Student: The target is a DUF2521 family protein from Anoxybacillus, possibly just one domain of it: MGILTSFTIKKLEKQLAYERNVLKDLSYRELCRRVRTYWQQYMIVSEVMETICIDIAIEAYLLGAHYSRFTYYGESVETVKSRCIDEYEQLIHELYEHMKLCRDGMYDTCARYVDVWWREGIEKGLRRQRLRLK

The starting binder is a nanobody: QVQLQESGGGLVQPGGSLRLSCAASGDFKGIYVAGWYRQSPGKQRELVATIRRRLFAGHVYSVKGRFTISRENAKNAWYLQMNSLKPEDTGVYYCHAFFLGEDDSWGQGTQVTVSS

A model of the two together, with the target as the first chain:
């Protein structure tokens, strides 16, 4: 938590506006349905687990959207992933820490989950770039 | 559709404290950003504090060190703890939320008056 100067406040407001615009077409109901559909094949999905998975999905999606400009200008998805690898892997590890309390051997399943949402974020950001949206 | 309801405003002496509360009703589980803004007499509405839905430990930002925002996800409520209040903190305080797939929502405002 930090105290902000007027310049830093404007930067935060710009970031929030971008995130709002990226997320405007992602309905919460559809997000919940997709999250439960993915995880119910592996385990019983509690409300706590659902919340964690939704949070990770949103963060992965925003991460992908943020880095989509590099894909737009021709970099491979793998090169783009290397640019944000620390944040990308942090999301997987954080999800895994919660999932291993429910079931062993879920690391690859967590990684695929994060990758699905990250790639969807890439696609959303590419659409915004092609339409010249902020 | 989500509605926001503020509570906790009032008259307080300089140096006192107030705790503002905002409760969301309706389809509240989709809140991504929650926050507080204020409008002092003769001034524009300004950001006071904001908290995002969990992003690497739930990013929390406050414009003043005397003010602390917190969120209670289970109740989908958020709070503004205001300490060491000064007369310049007088104004109308609005809670604010951004929801996935919807427009921003605003409360109607709660008056905070800091006066001897």
């Amino acid at each position: 938590m930090g105290i902000l100067t007027s310049f830093t406040i404007k930067k935060l407001e710009k970031q929030l506006a971008y995130e709002r615009n990226v997320l405007k077409d992602l309905s919460y109901r559809e997000l919940c349905r997709r999250v439960r559909t993915y995880w119910q094949q592996y385990m019983i999905v509690s409300e706590v687990m659902e919340t964690i998975c939704i949070d990770i999905a949103i963060e992965a999606y925003l991460l992908g959207a943020h880095y989509s400009r590099f894909t737009y200008y021709g970099e491979s998805v793998e090169t783009v992933k290397s640019r944000c690898i620390d944040e990308y892997e942090q999301l997987i590890h954080e999800l895994y820490e919660h999932m291993k309390l429910c079931r062993d051997g879920m690391y690859d399943t967590c990684a695929r989950y994060v990758d699905v949402w990250w790639r969807e974020g890439i696609e959303k950001g590419l659409r915004r770039q092609r339409l010249r949206l902020k | 559709q989500v509605q926001l309801q503020e509570s906790g405003g009032g008259l307080v002496q300089p140096g006192g404290s107030l705790r503002l509360s905002c409760a969301a009703s309706g389809d509240f589980k989709g809140i991504y950003v929650a926050g507080w803004y204020r409008q002092s007499p003769g001034k524009q509405r300004e950001l006071v504090a904001t908290i995002r839905r969990r992003l690497f430990a739930g990013h929390v930002y406050s414009v003043k060190g005397r003010f602390t925002i917190s969120r209670e996800n289970a109740k989908n409520a958020w709070y503004l703890q205001m300490n060491s209040l000064k007369p310049e903190d007088t104004g109308v305080y609005y809670c604010h939320a951004f929801f996935l797939g919807e427009d921003d929502s605003w409360g109607q405002g709660t008056q905070v008056t800091v006066s001897s």

Where does it sit?

Tutor: On a mostly helical surface, where the target's L23, Y28 and I58 lie among charged residues such as E19, R20 and D55. Numbering is sequential along each chain, not an antibody scheme. Every structure and outcome here is a computed prediction, with nothing measured at the bench.

Student: Each trial alters the best binder so far, the template. What does K29→F + Y32→D + D104→G do?

Tutor: The predicted effect is strongly negative. Originally, binder K29 rests against target Y28, Y32 hydrogen-bonds to target E19 amid hydrophobic contacts, and D104 forms a salt bridge with target R20. The variant cannot be placed reliably, so its contacts are unknown.

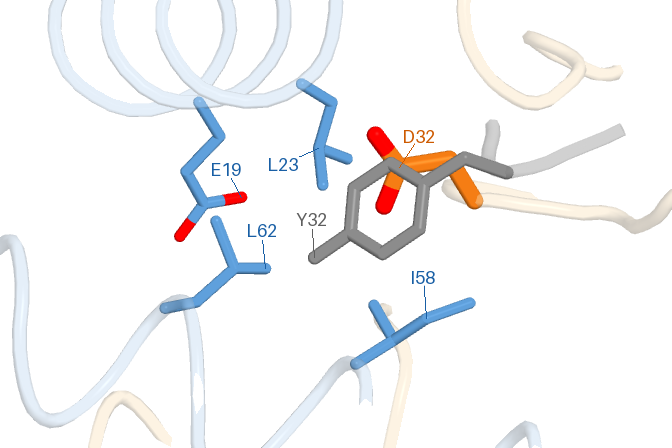
Y32→D near target E19, L23, I58 and L62, with the old side chain gray, the new one orange and target residues blue. Only one of the repeated predictions is pictured each time, with dashes for its possible hydrogen bonds; only those that persist from model to model count as bonds in the text.

Student: And G30→S + R54→N + L55→I?

Tutor: This is predicted to improve binding and becomes the template. In CDR1, S30 makes fuller contact with target Y28 than glycine does. In CDR2, N54 trades arginine's salt bridge to target E94 for a hydrogen bond to E59. Neither side chain at binder position 55 makes steady contact.

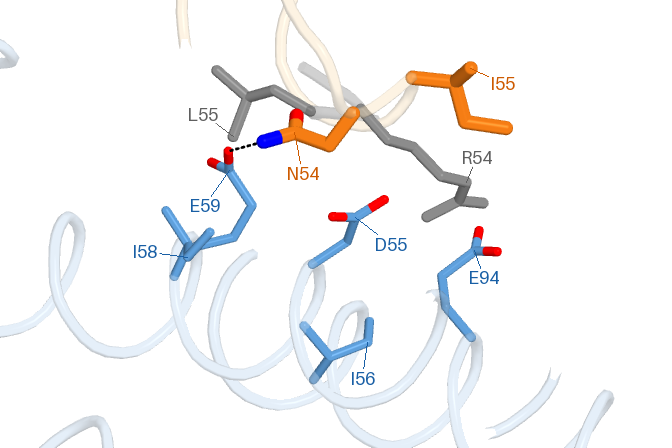
R54→N + L55→I beside target D55, E59 and E94.

Student: What about S30→D + V33→S + F99→V?

Tutor: It is predicted to be harmless but no better, so the template stays. Binder D30 still meets target Y28, S33 loses target L16, and position 99 has little contact to lose. New interactions, including binder R52 pairing with target E59, may offset the losses.

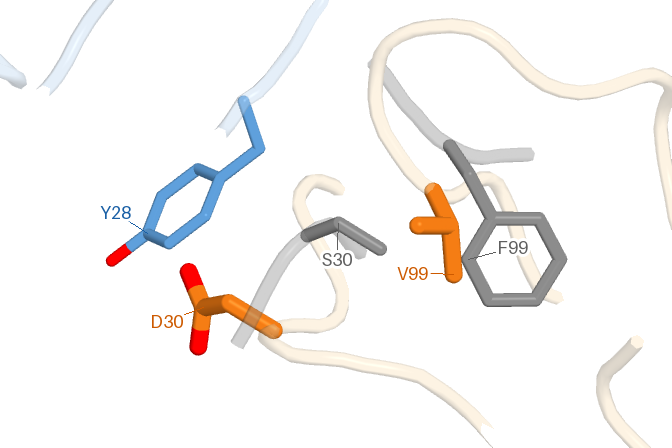
S30→D + F99→V, with target Y28.

Student: How does F98→W + G101→Y + D104→E fare?

Tutor: It is far inferior by the score. The pose shifts, and in CDR3, W98 and E104 only graze target R20, losing packing and a salt bridge. Binder G101 bonds backbone to backbone with target L23, K24 and L26; tyrosine keeps a bond to L26 and leans on Y28. The bulkier loop may fit poorly.

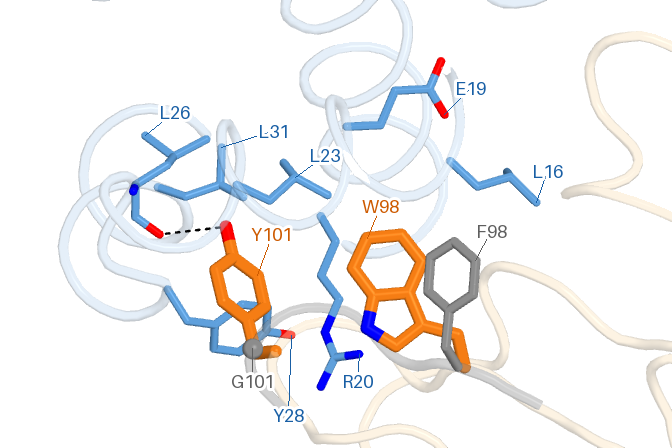
G101→Y + F98→W near target R20, L26 and Y28, with the old binder laid onto the new pose.

Student: What happens with D27→L + Y32→D + F56→K?

Tutor: The predicted effect is negative. Binder position 27 is peripheral, and K56 gains a salt bridge to target E59 but covers less surface. Binder D32 loses the ring's snug fit against target E19, L23, I58 and L62. A short carboxylate probably suits this greasy, acid-flanked patch badly.

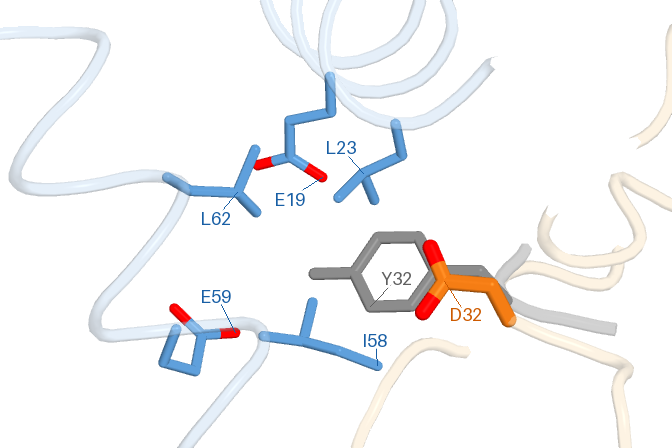
Y32→D among target E19, L23, I58, E59 and L62.

Student: And K29→N + S30→R + D103→L?

Tutor: That is predicted to impair binding. Binder positions 29 and 30 still touch target Y28, while 103 remains uninvolved. Neutral asparagine loses lysine's salt bridge to target E47, and binder G101 loses its bond to target L23; either could contribute.

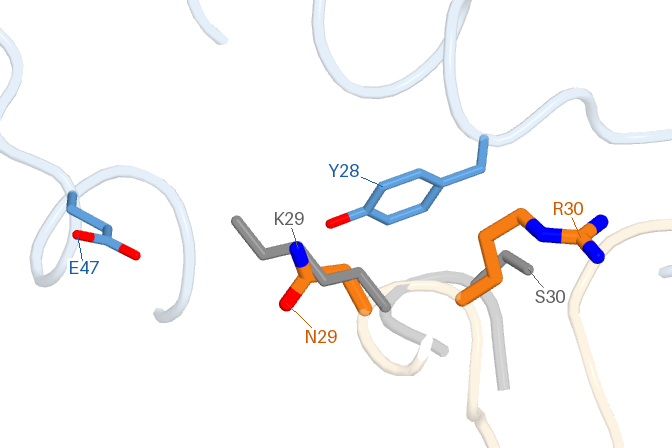
K29→N + S30→R beside target Y28 and E47.

Student: What comes of K29→R + L100→Y + E102→Y?

Tutor: A large negative effect is predicted. Binder R29 loses the bridge to target E47 and only brushes Y28. Binder Y100 exchanges target L23 for I54, while Y102 finds no lasting partner. Binder G101 also loses its bond to target K24, suggesting a disturbed CDR3.

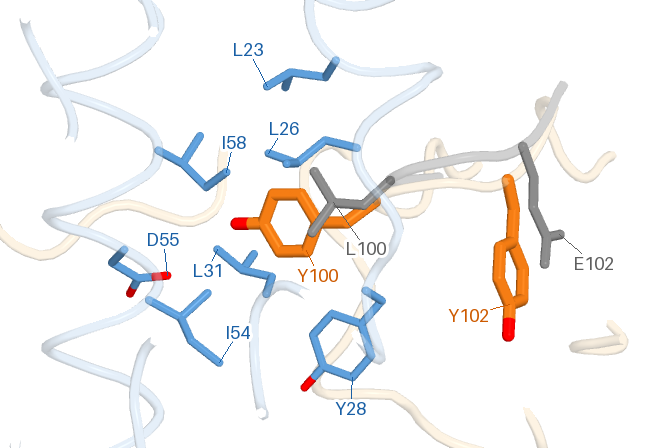
L100→Y + E102→Y, with target L23, Y28, I54 and I58.

Student: How about R52→Y + A57→P + G101→F?

Tutor: It is roughly level by the score and is not kept. In a shifted pose, binder Y52 replaces a salt bridge to target E19 with packing against L12 and L16, and binder P57 skims target Q90. Binder F101 gives up glycine's backbone bonds but meets target L23, Y28, L31 and I58. Hydrophobic contact may compensate for the lost polar bonds.

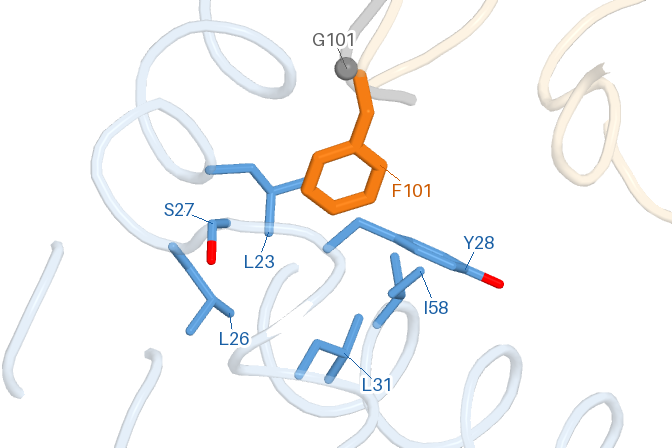
G101→F near target L23, Y28, L31 and I58, with the old binder laid onto the new pose.

Student: And K29→R + I31→L + N54→R?

Tutor: These swaps are predicted to be helpful and carry forward. Where binder N54 offers a hydrogen bond, the longer, positive R54 forms salt bridges with target E19 and E59 and reaches L62. That plausibly outweighs binder R29 losing target E47 while keeping Y28. Binder position 31 has no steady contact either way.

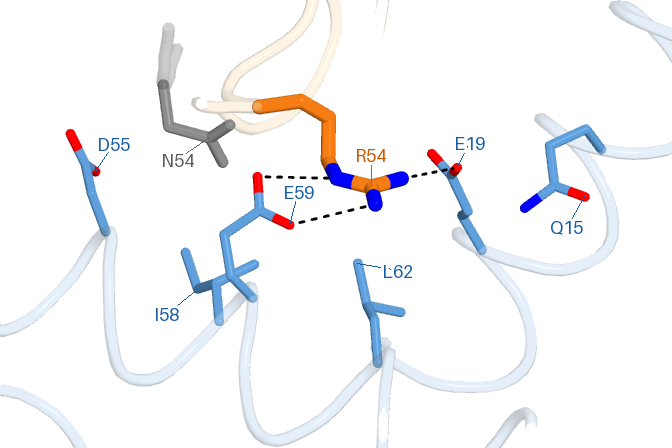
N54→R among target E19, D55, E59 and L62.

Student: What does R29→Y + T50→W + R52→H do?

Tutor: It is predicted to impair binding greatly. Binder Y29 retains target Y28, and W50 gains packing against target L4 and L12. However, binder H52 only hydrogen-bonds to target E19, whose salt bridges to binder positions 52 and 54 both vanish. Mostly neutral histidine may be a poor substitute beside this acid.

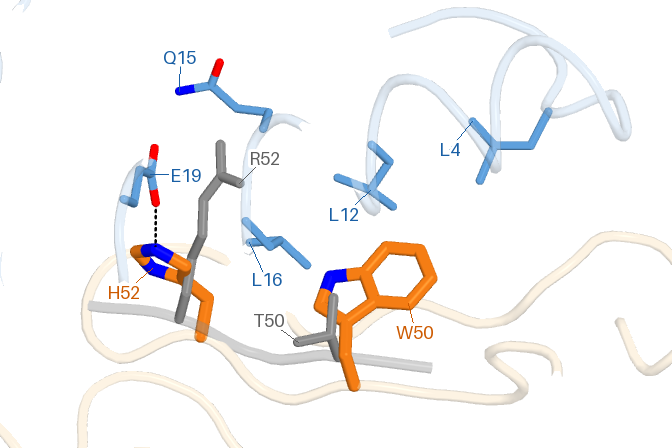
R52→H + T50→W near target L4, L12, L16 and E19.

Student: What about D27→E + S30→A + G101→S?

Tutor: The predicted effect is strongly negative. Binder E27 loses a faint touch on target Y28, which binder A30 still contacts. Binder S101 hydrogen-bonds to the backbone of target L26 and Y28, replacing glycine's main-chain bond to L26. These modest changes don't explain so large a drop.

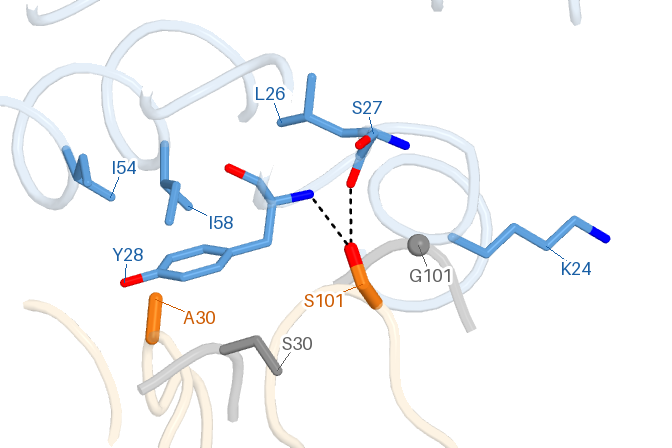
G101→S + S30→A beside target L26 and Y28.

Student: And D27→E + R29→K + L100→F?

Tutor: This trial is inferior by the score. Binder E27 again lacks a partner, but K29 adds a backbone bond to target Y28, and F100 keeps leucine's contacts while adding target I58. The contacts offer no clear reason for the decline.

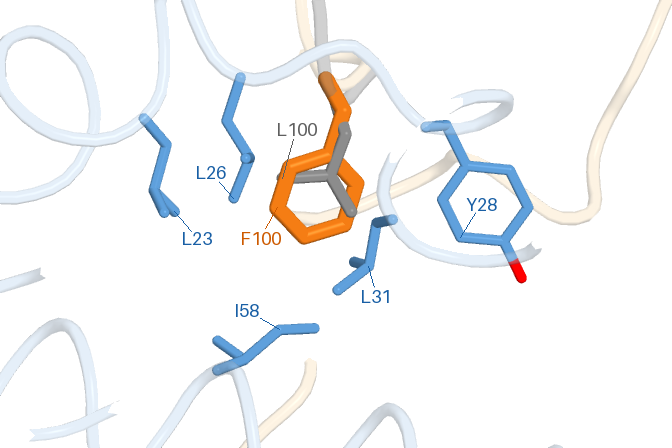
L100→F among target L23, Y28 and I58.

Student: How does R54→I + E102→D + D103→I turn out?

Tutor: It is predicted to be harmful. Binder D102 gains a salt bridge to target R20, and I103 loses a marginal contact with target K24. Binder I54 still touches target E59 but cannot pair with its charge or that of E19, which is the likeliest cost.

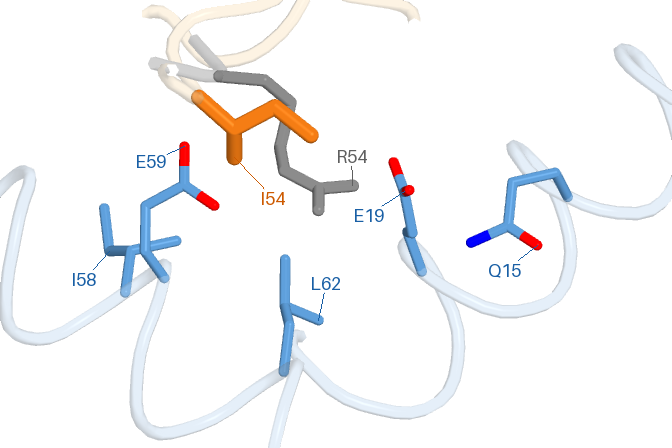
R54→I near target E19, E59 and L62.

Student: What happens with D27→K + Y32→F + G101→T?

Tutor: By the score, it is much inferior. Binder K27 has no stable contact. Binder F32 loses tyrosine's hydrogen bond to target E19 but keeps L23 and I58, while binder T101 rests against target Y28 without glycine's backbone bond to L26. This trial alone cannot assign blame.

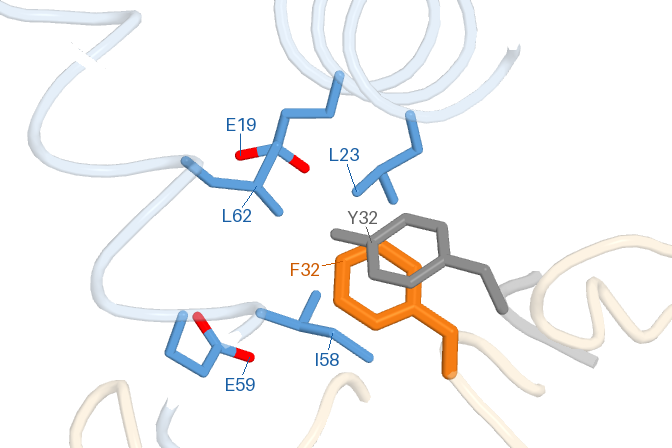
Y32→F with target E19, L23, I58, E59 and L62.

Student: And Y32→F + I55→L + H96→E?

Tutor: The predicted effect is positive, giving a new template. Binder E96 turns histidine's simple contact with target R20 into a salt bridge. Binder F32 lacks the hydroxyl bond but covers target E19, L23, I58 and L62. Binder L55 moves from target I56 and E59 toward I52, with a backbone bond to D55. Since Y32→F appears here too, the previous drop more likely involves D27→K or G101→T.

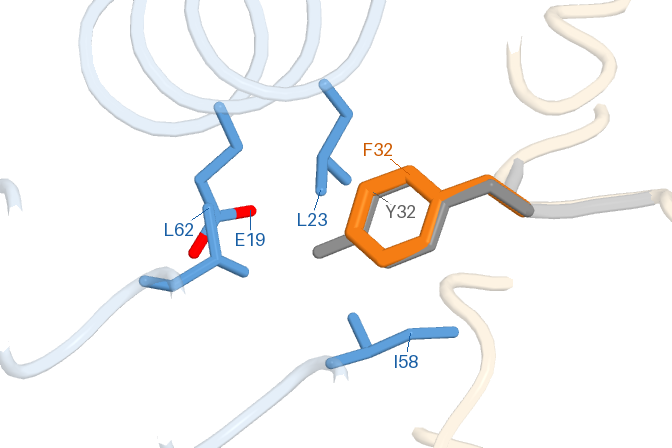
Y32→F against target E19, L23, I58 and L62.

Student: Which design is best overall?

Tutor: That one, far superior to the start by the score, with a confidently predicted interface: QVQLQESGGGLVQPGGSLRLSCAASGDFRSLFVAGWYRQSPGKQRELVATIRRRLFAGHVYSVKGRFTISRENAKNAWYLQMNSLKPEDTGVYYCEAFFLGEDDSWGQGTQVTVSS

It carries K29→R + G30→S + I31→L + Y32→F + H96→E, with R54 and L55 restored. No swap is tested alone, so the credit is shared.

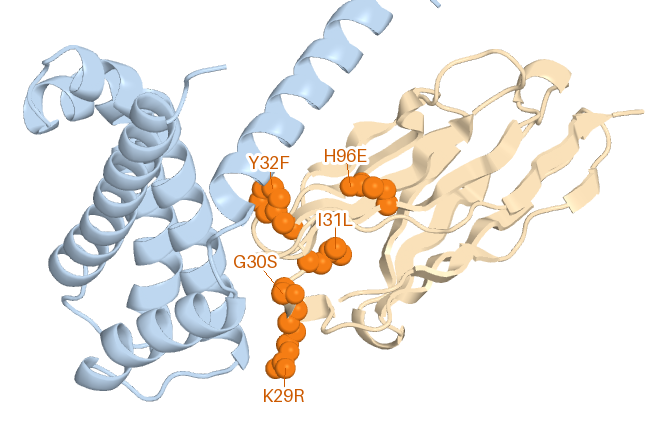
The final complex, with the target pale blue, the binder pale orange and side chains that differ from the start as orange spheres.

Student: So what does this target want from a binder?

Tutor: The predictions favor hydrophobic contact flanked by matching charges. That means an aromatic ring at binder position 32 against target L23, I58 and L62, supported by binder F98 and L100, with binder R29 and S30 against target Y28. They favor arginines at binder positions 52 to 54 facing target E19, D55, E59 and E94, and acids at binder positions 96 and 104 facing target R20.

Glycine looks safest at binder position 101, bonding to the backbone of target L26, though phenylalanine is tolerated in one shifted pose. Judging from combined swaps, avoid aspartate at binder position 32, isoleucine at 54, and larger rings at 98 or 100.